# Designing a nanobody against ribosomal protein bS20

The target is small ribosomal subunit protein bS20 from Aminobacterium: MPNKKSAEKRMRTSEKNRLYNRYWTSRCKTAAKRVLEAVNNQDAELAGKRLQVAQSVIDKAVVKGVMHRSTGARRKSLLTNKVKALAGAAPESSQE

The starting nanobody, numbered sequentially along its chain: EVQLVESGGGLVQAGGSLRLSCVASGIIDISGTMAWYRQPPGNERDWVATITRYFVADADSVKGRFTVSRDNAKNTLYLQMNSLEPEDTATYYCWDKKRKIWGQGTLVTVSS

Predicted structure:
Amino acid sequence: MPNKKSAEKRMRTSEKNRLYNRYWTSRCKTAAKRVLEAVNNQDAELAGKRLQVAQSVIDKAVVKGVMHRSTGARRKSLLTNKVKALAGAAPESSQE
Amino acid sequence: EVQLVESGGGLVQAGGSLRLSCVASGIIDISGTMAWYRQPPGNERDWVATITRYFVADADSVKGRFTVSRDNAKNTLYLQMNSLEPEDTATYYCWDKKRKIWGQGTLVTVSS
Repeated sequence: MPNKKSAEKRMRTSEKNRLYNRYWTSRCKTAAKRVLEAVNNQDAELAGKRLQVAQSVIDKAVVKGVMHRSTGARRKSLLTNKVKALAGAAPESSQE
Repeated sequence: EVQLVESGGGLVQAGGSLRLSCVASGIIDISGTMAWYRQPPGNERDWVATITRYFVADADSVKGRFTVSRDNAKNTLYLQMNSLEPEDTATYYCWDKKRKIWGQGTLVTVSS
């Protein structure tokens, strides 16, 4: 049967794991938001640069077990598609 | 004076290949965001492909058949076109996003 010290250790370990998961989830969300901001501003170069960062953060979250591999793949695909669609937009009138 | 000059167009049979070149002069930085567009006879310009420092994107109609590349030392953008179809007949233009400059175009005619 667990004693008081064992129960206290499990509580501290559970709290540490919860904070760790929240940290990684927040980093992924922030990285994705920054990609979408660049897309909304029609800035393909910045969107591409931020996409690389978001892919790296999502990959790390998957490796660390915070995010399921299929969820990571889906989120990366969504961001990639939005950035590439921006690159294919027709140019504005550009002739002088 | 800044210019983009396309070359490499011509007449080719369906299934054939061509490699287009776009040579930049002046202050154009070919390593930035560059694109290929095409204008079929009697139609508007259609997007073909874009290359940036971070990624390449291409239109679904040319995916797997066309490849964009560049040689920064020669200040030249390339479009390798394989498995050409008559629907690919068009004047092909390169475009520099930063300065919003078009090249003069090179005609590609694909016969059946």

Every structure and outcome here is a computer prediction, not a lab measurement.

## T52V

Does T52V strengthen or weaken the predicted complex?

Result: It weakens it greatly.

The binder's T52, in CDR2, only grazes target E45. Valine swaps its hydroxyl for a methyl, and no reliable pose emerges. That faint contact doesn't explain so large a loss.

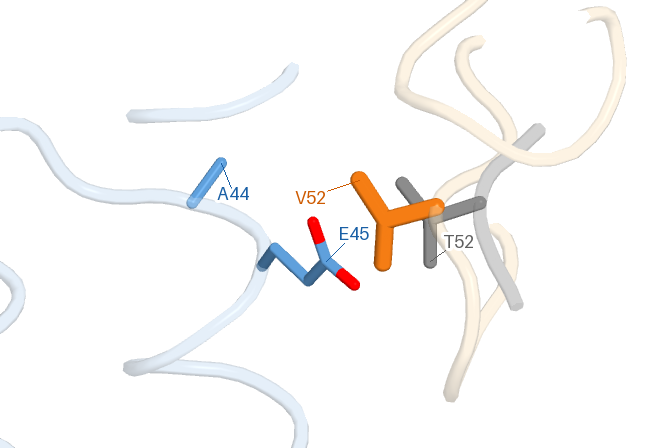
T52V beside target A44 and E45, with the old side chain gray, the new one orange and target residues blue. Throughout, dashed lines are the polar contacts of just the one model drawn; only those that persist from model to model count as bonds in the text.

## S31T

In which direction does S31T push predicted binding?

Result: It stays put.

Neither serine nor threonine at this CDR1 position holds a contact with the target.

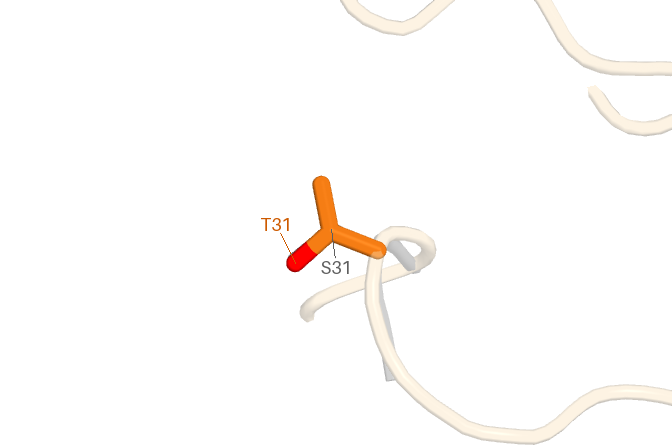
S31T, with no target residue close enough to draw.

## T33D/Y54L

Is T33D/Y54L predicted to improve binding?

Result: No, it is far worse.

In CDR1, T33 hydrogen-bonds to target E45, while CDR2's Y54 lies against target E45, G48, K49 and Q52. The variant has no dependable pose. Aspartate may repel E45 and leucine offers less surface, but their effects can't be separated.

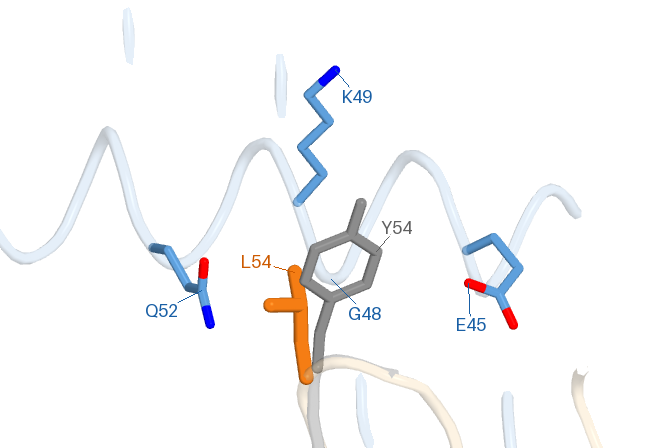
Y54L laid onto the earlier pose, near target E45, G48, K49 and Q52.

## T50D/T52S

Is T50D/T52S expected to strengthen or weaken the complex?

Result: It weakens it.

CDR2's T50 rests on target A87 and hydrogen-bonds to its backbone, and T52 brushes E45. With both replaced, the pose is uncertain. A charged aspartate may fit poorly against alanine, though T52S could also be responsible.

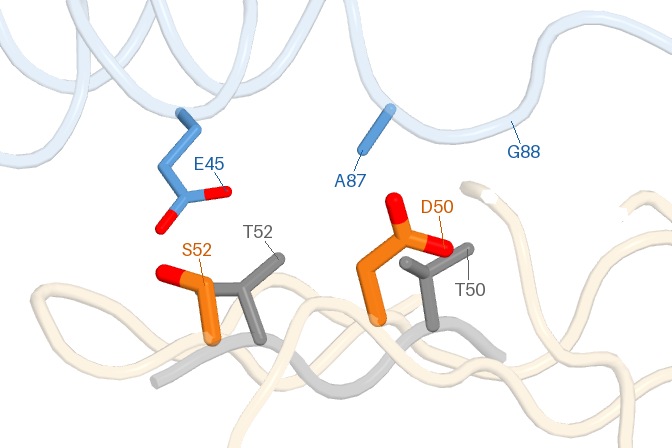
T50D/T52S near target E45, A87 and G88.

## R53S/V56T

Which way does R53S/V56T move predicted binding?

Result: Upward.

In CDR2, R53's salt bridge to target E45 gives way to hydrogen bonds from S53, through both backbone and side chain. Position 56 skims target K84 before and after. A short polar residue may suit E45 better than flexible arginine, but neither mutation is tested alone. Both join the baseline.

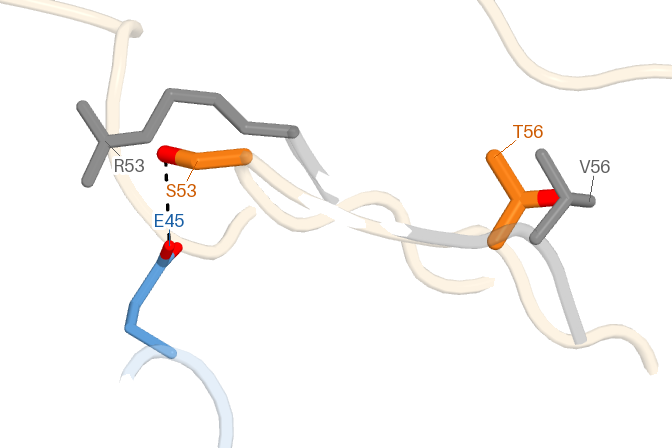
R53S/V56T near target E45.

## G32L

Does G32L make the modelled binding better?

Result: No, it stays about the same.

Leucine turns a glancing CDR1 contact with target E45 into real packing, perhaps of little use against a charged residue. The baseline keeps glycine.

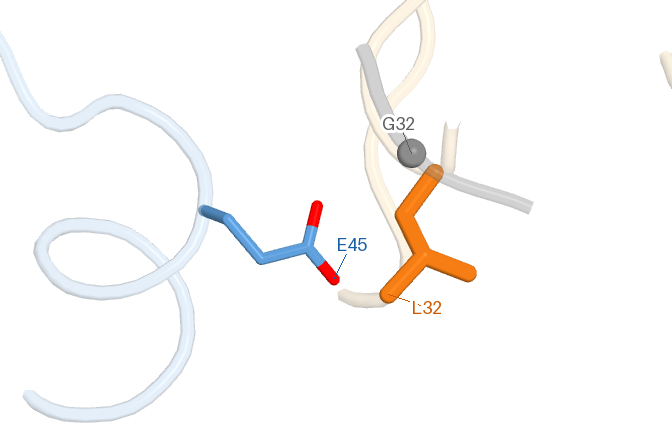
G32L beside target E45.

## K97W

Does K97W strengthen or weaken the computed complex?

Result: It strengthens it.

CDR3's K97 hardly reaches target Q95. Tryptophan instead packs against target A44, L86 and A87 and hydrogen-bonds to the backbone of Q42, while the binder's T52 gains contact with A44. The large ring probably helps by covering this nonpolar patch. W97 joins the baseline.

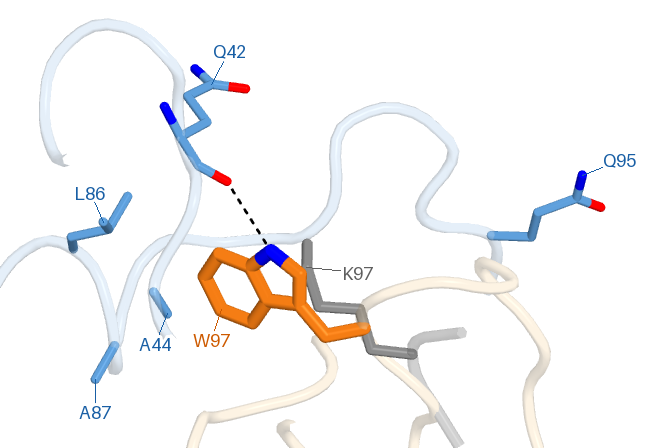
K97W with target Q42, A44, L86, A87 and Q95.

## F55S

Where does F55S push predicted binding?

Result: Sharply downward.

CDR2's F55 sits against target G48, V83 and A87. With serine, no convincing pose remains, plausibly because a small polar group can't cover that hydrophobic surface.

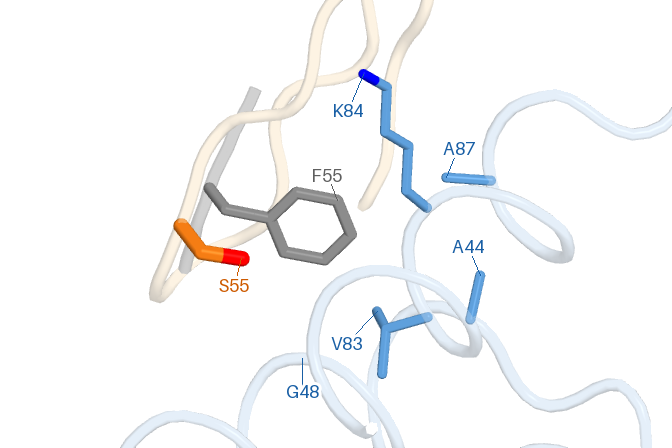
F55S near target G48, V83 and A87.

## D58Y

Is D58Y expected to improve binding?

Result: No, little changes.

Neither aspartate nor tyrosine at this CDR2 position makes a lasting target contact.

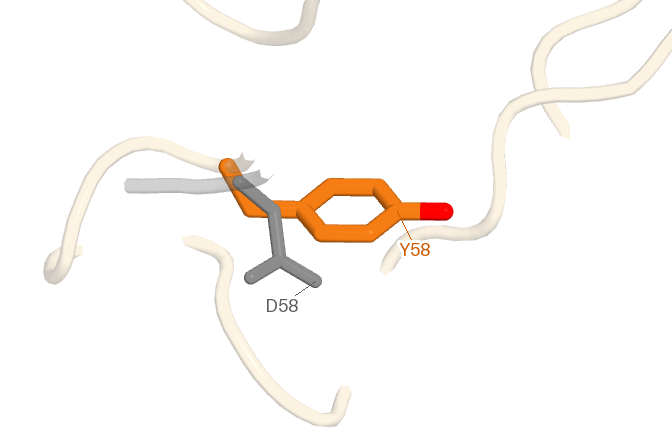
D58Y, with no target residue within drawing range.

## F55L

Does F55L strengthen or weaken the modelled complex?

Result: It weakens it.

Leucine only brushes target G48, L51 and V83. The binder also loses T52's packing against A44 and Y54's against Q52. On this baseline, hydrophobicity alone seems insufficient without the ring's breadth.

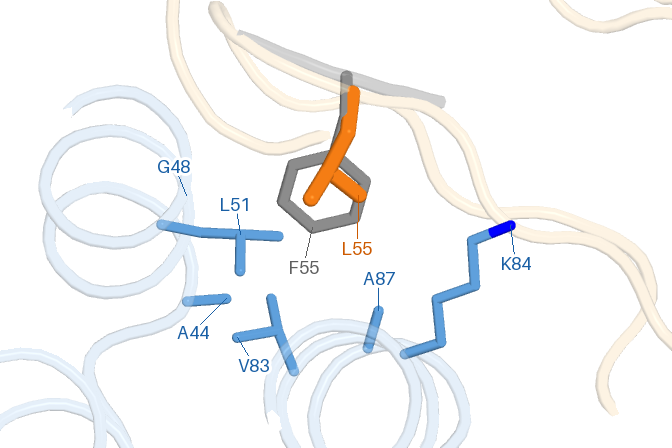
F55L near target G48, L51, V83 and A87.

## T52K/F55L

In which direction does T52K/F55L push predicted binding?

Result: Far downward.

T52 and F55 normally pack against target A44 and the G48/V83/A87 patch, respectively. Here the pose is unresolved. The drop exceeds that of F55L alone, suggesting that a long, charged lysine fits badly at 52.

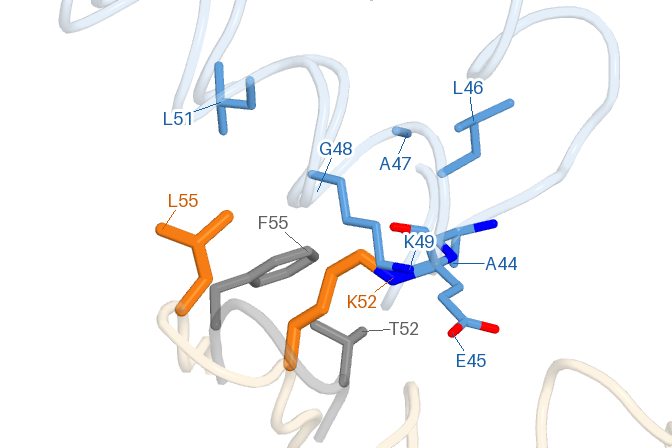
T52K/F55L near target A44, E45, G48 and L51.

## F55V

Is F55V predicted to make binding better?

Result: No, much worse.

Valine gives up the ring's packing and just grazes target L51, and the binder's W97 loses its hydrogen bond to Q42. It is probably too short to fill the space on this baseline.

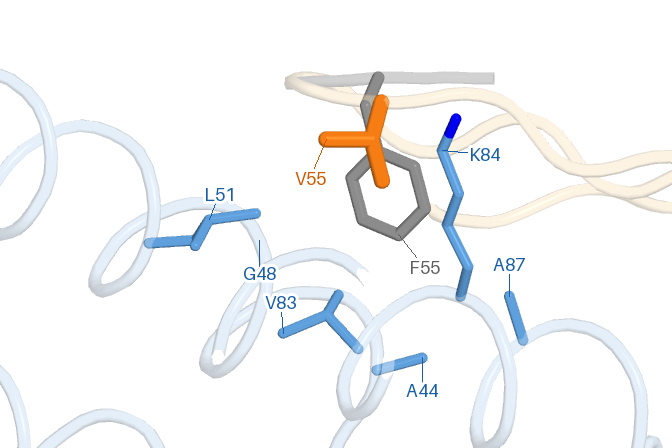
F55V near target G48, L51, V83 and A87.

## A57F

Is A57F expected to strengthen or weaken the complex?

Result: It strengthens it.

CDR2's A57 touches only target K84, whereas phenylalanine spans V83, K84 and A87. The binder's F55 leaves V83 and gains L51 and Q52, and framework W47 picks up K84. Binder T52 loses A44 and Y54 loses E45, but the wider hydrophobic coverage apparently outweighs that. F57 joins the baseline.

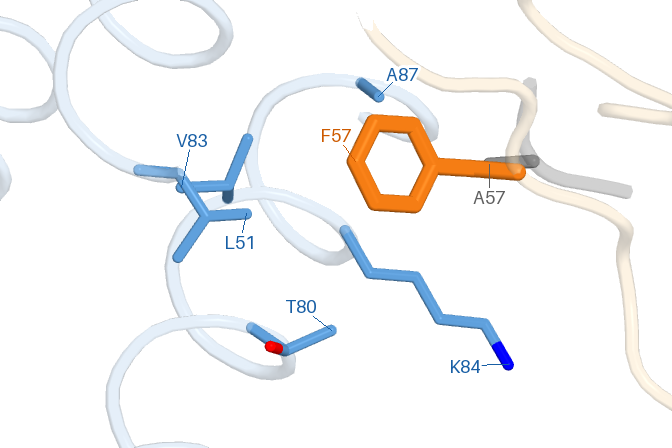
A57F near target L51, V83, K84 and A87.

## M34L/F55V

Which way does M34L/F55V move computed binding?

Result: It barely moves.

Position 34, in CDR1, has no steady target contact either way. F55 now lies against target G48, L51, Q52 and Q55, while valine merely skims G48. The binder's F57 extends to L51, which may explain why valine is now tolerated. The baseline is unchanged.

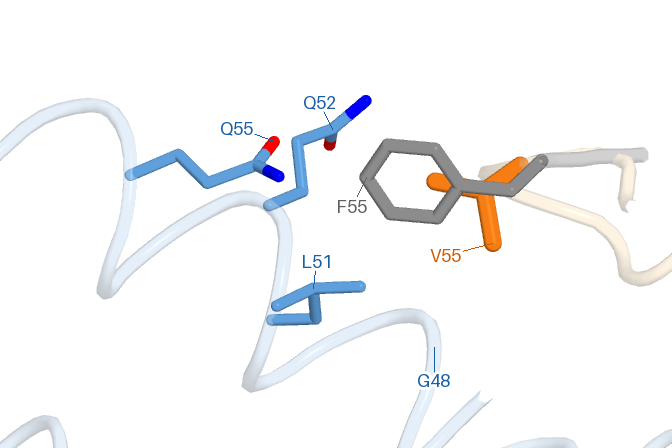
F55V near target G48, L51, Q52 and Q55.

## I28T/F55V

Does I28T/F55V improve predicted binding?

Result: No, it is about level.

CDR1 position 28 stays off the interface, and V55 keeps only target G48. The binder's Y54 gains packing against E45 and a backbone hydrogen bond to Q52, while W47 loses its bond to A87's backbone. F57 again reaches L51, supporting the idea that it compensates. The baseline keeps I28 and F55.

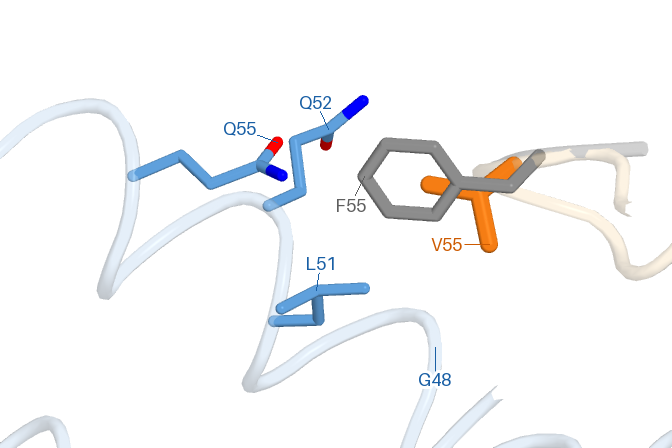
F55V beside target G48, L51, Q52 and Q55.

## D58Y, with F57 present

Does D58Y strengthen or weaken this modelled complex?

Result: It does neither.

The binder's D58 now hydrogen-bonds to target K84 through its backbone. Tyrosine keeps that bond, which is probably why the side chain matters little.

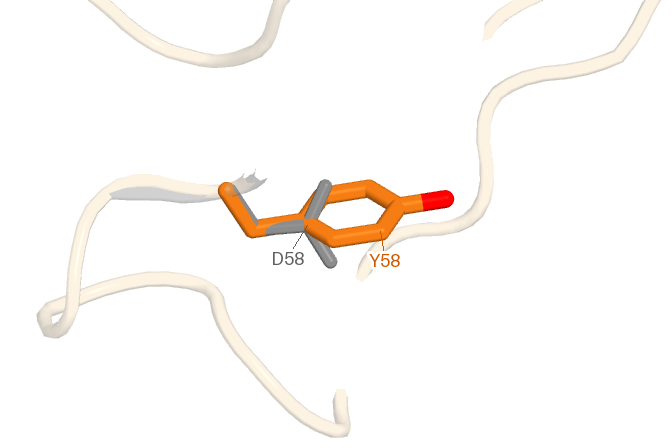
D58Y, with no target residue near enough to show.

## D29F

Where does D29F push predicted binding?

Result: Nowhere much.

This CDR1 position has no steady target contact with either residue, so the added ring apparently has nothing to cover.

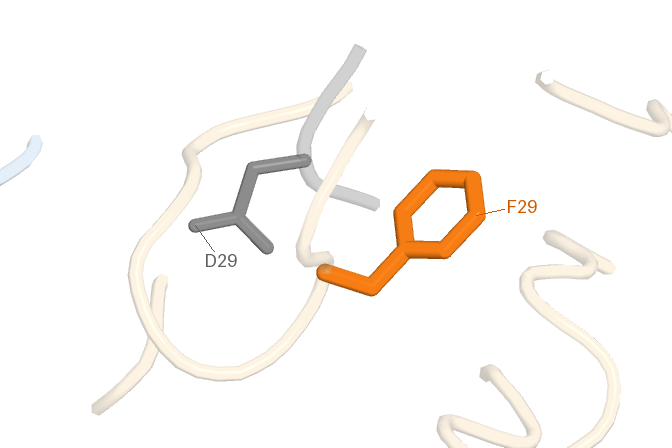
D29F, with the old binder laid onto the new pose and no target residue close enough to draw.

## K100H

Is K100H expected to improve binding?

Result: No, it stays about the same.

CDR3's K100 grazes target S94. Histidine loses even that contact, at no apparent cost.

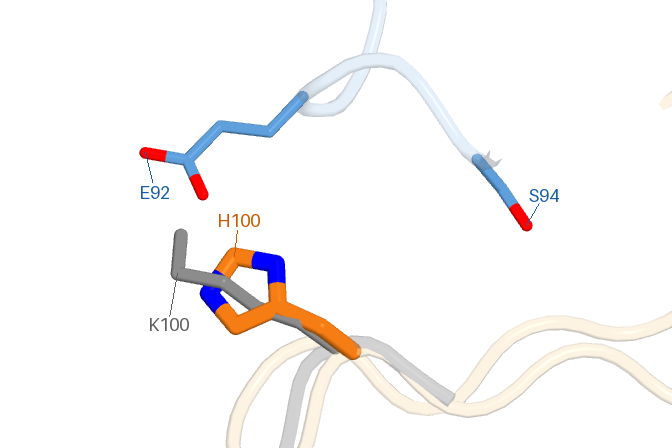
K100H near target E92 and S94.

## What this target wants

The best design carries R53S/V56T/A57F/K97W: EVQLVESGGGLVQAGGSLRLSCVASGIIDISGTMAWYRQPPGNERDWVATITSYFTFDADSVKGRFTVSRDNAKNTLYLQMNSLEPEDTATYYCWDWKRKIWGQGTLVTVSS

Its predicted binding is far better than the starting nanobody's, though confidence in the modelled interface is only moderate.

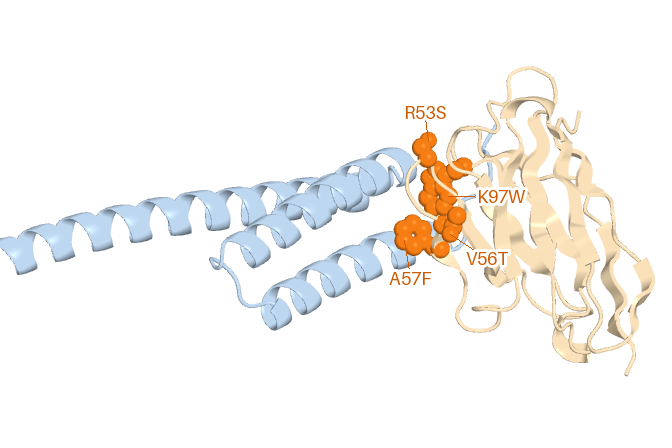
The final complex, with the target pale blue, the binder pale orange and the changed side chains as orange spheres.

The predictions favor large aromatics over the target's helical surface. The binder's W97 covers A44, L86 and A87, F57 covers V83, K84 and A87, and Y54 and F55 cover the stretch from G48 to Q55. Around target E45, they favor small hydrogen-bonding residues, T33 and S53, although neither is tested alone. Binder T50 supplies a similar bond to the backbone of A87.

The framework contributes too, though it goes unmutated. Binder W47 lies against target K84, A87 and G88, and D60 forms a salt bridge with K84. Binder Y37 and W102 join CDR3's W95 around target P91.

The predictions argue against replacing the binder's T52, or shrinking F55 unless F57 is present. Aspartate at 33 or 50 is suspect, though each appears only in a double mutant. The substitutions tried at binder positions 29, 31, 32, 58 and 100 bring no predicted gain.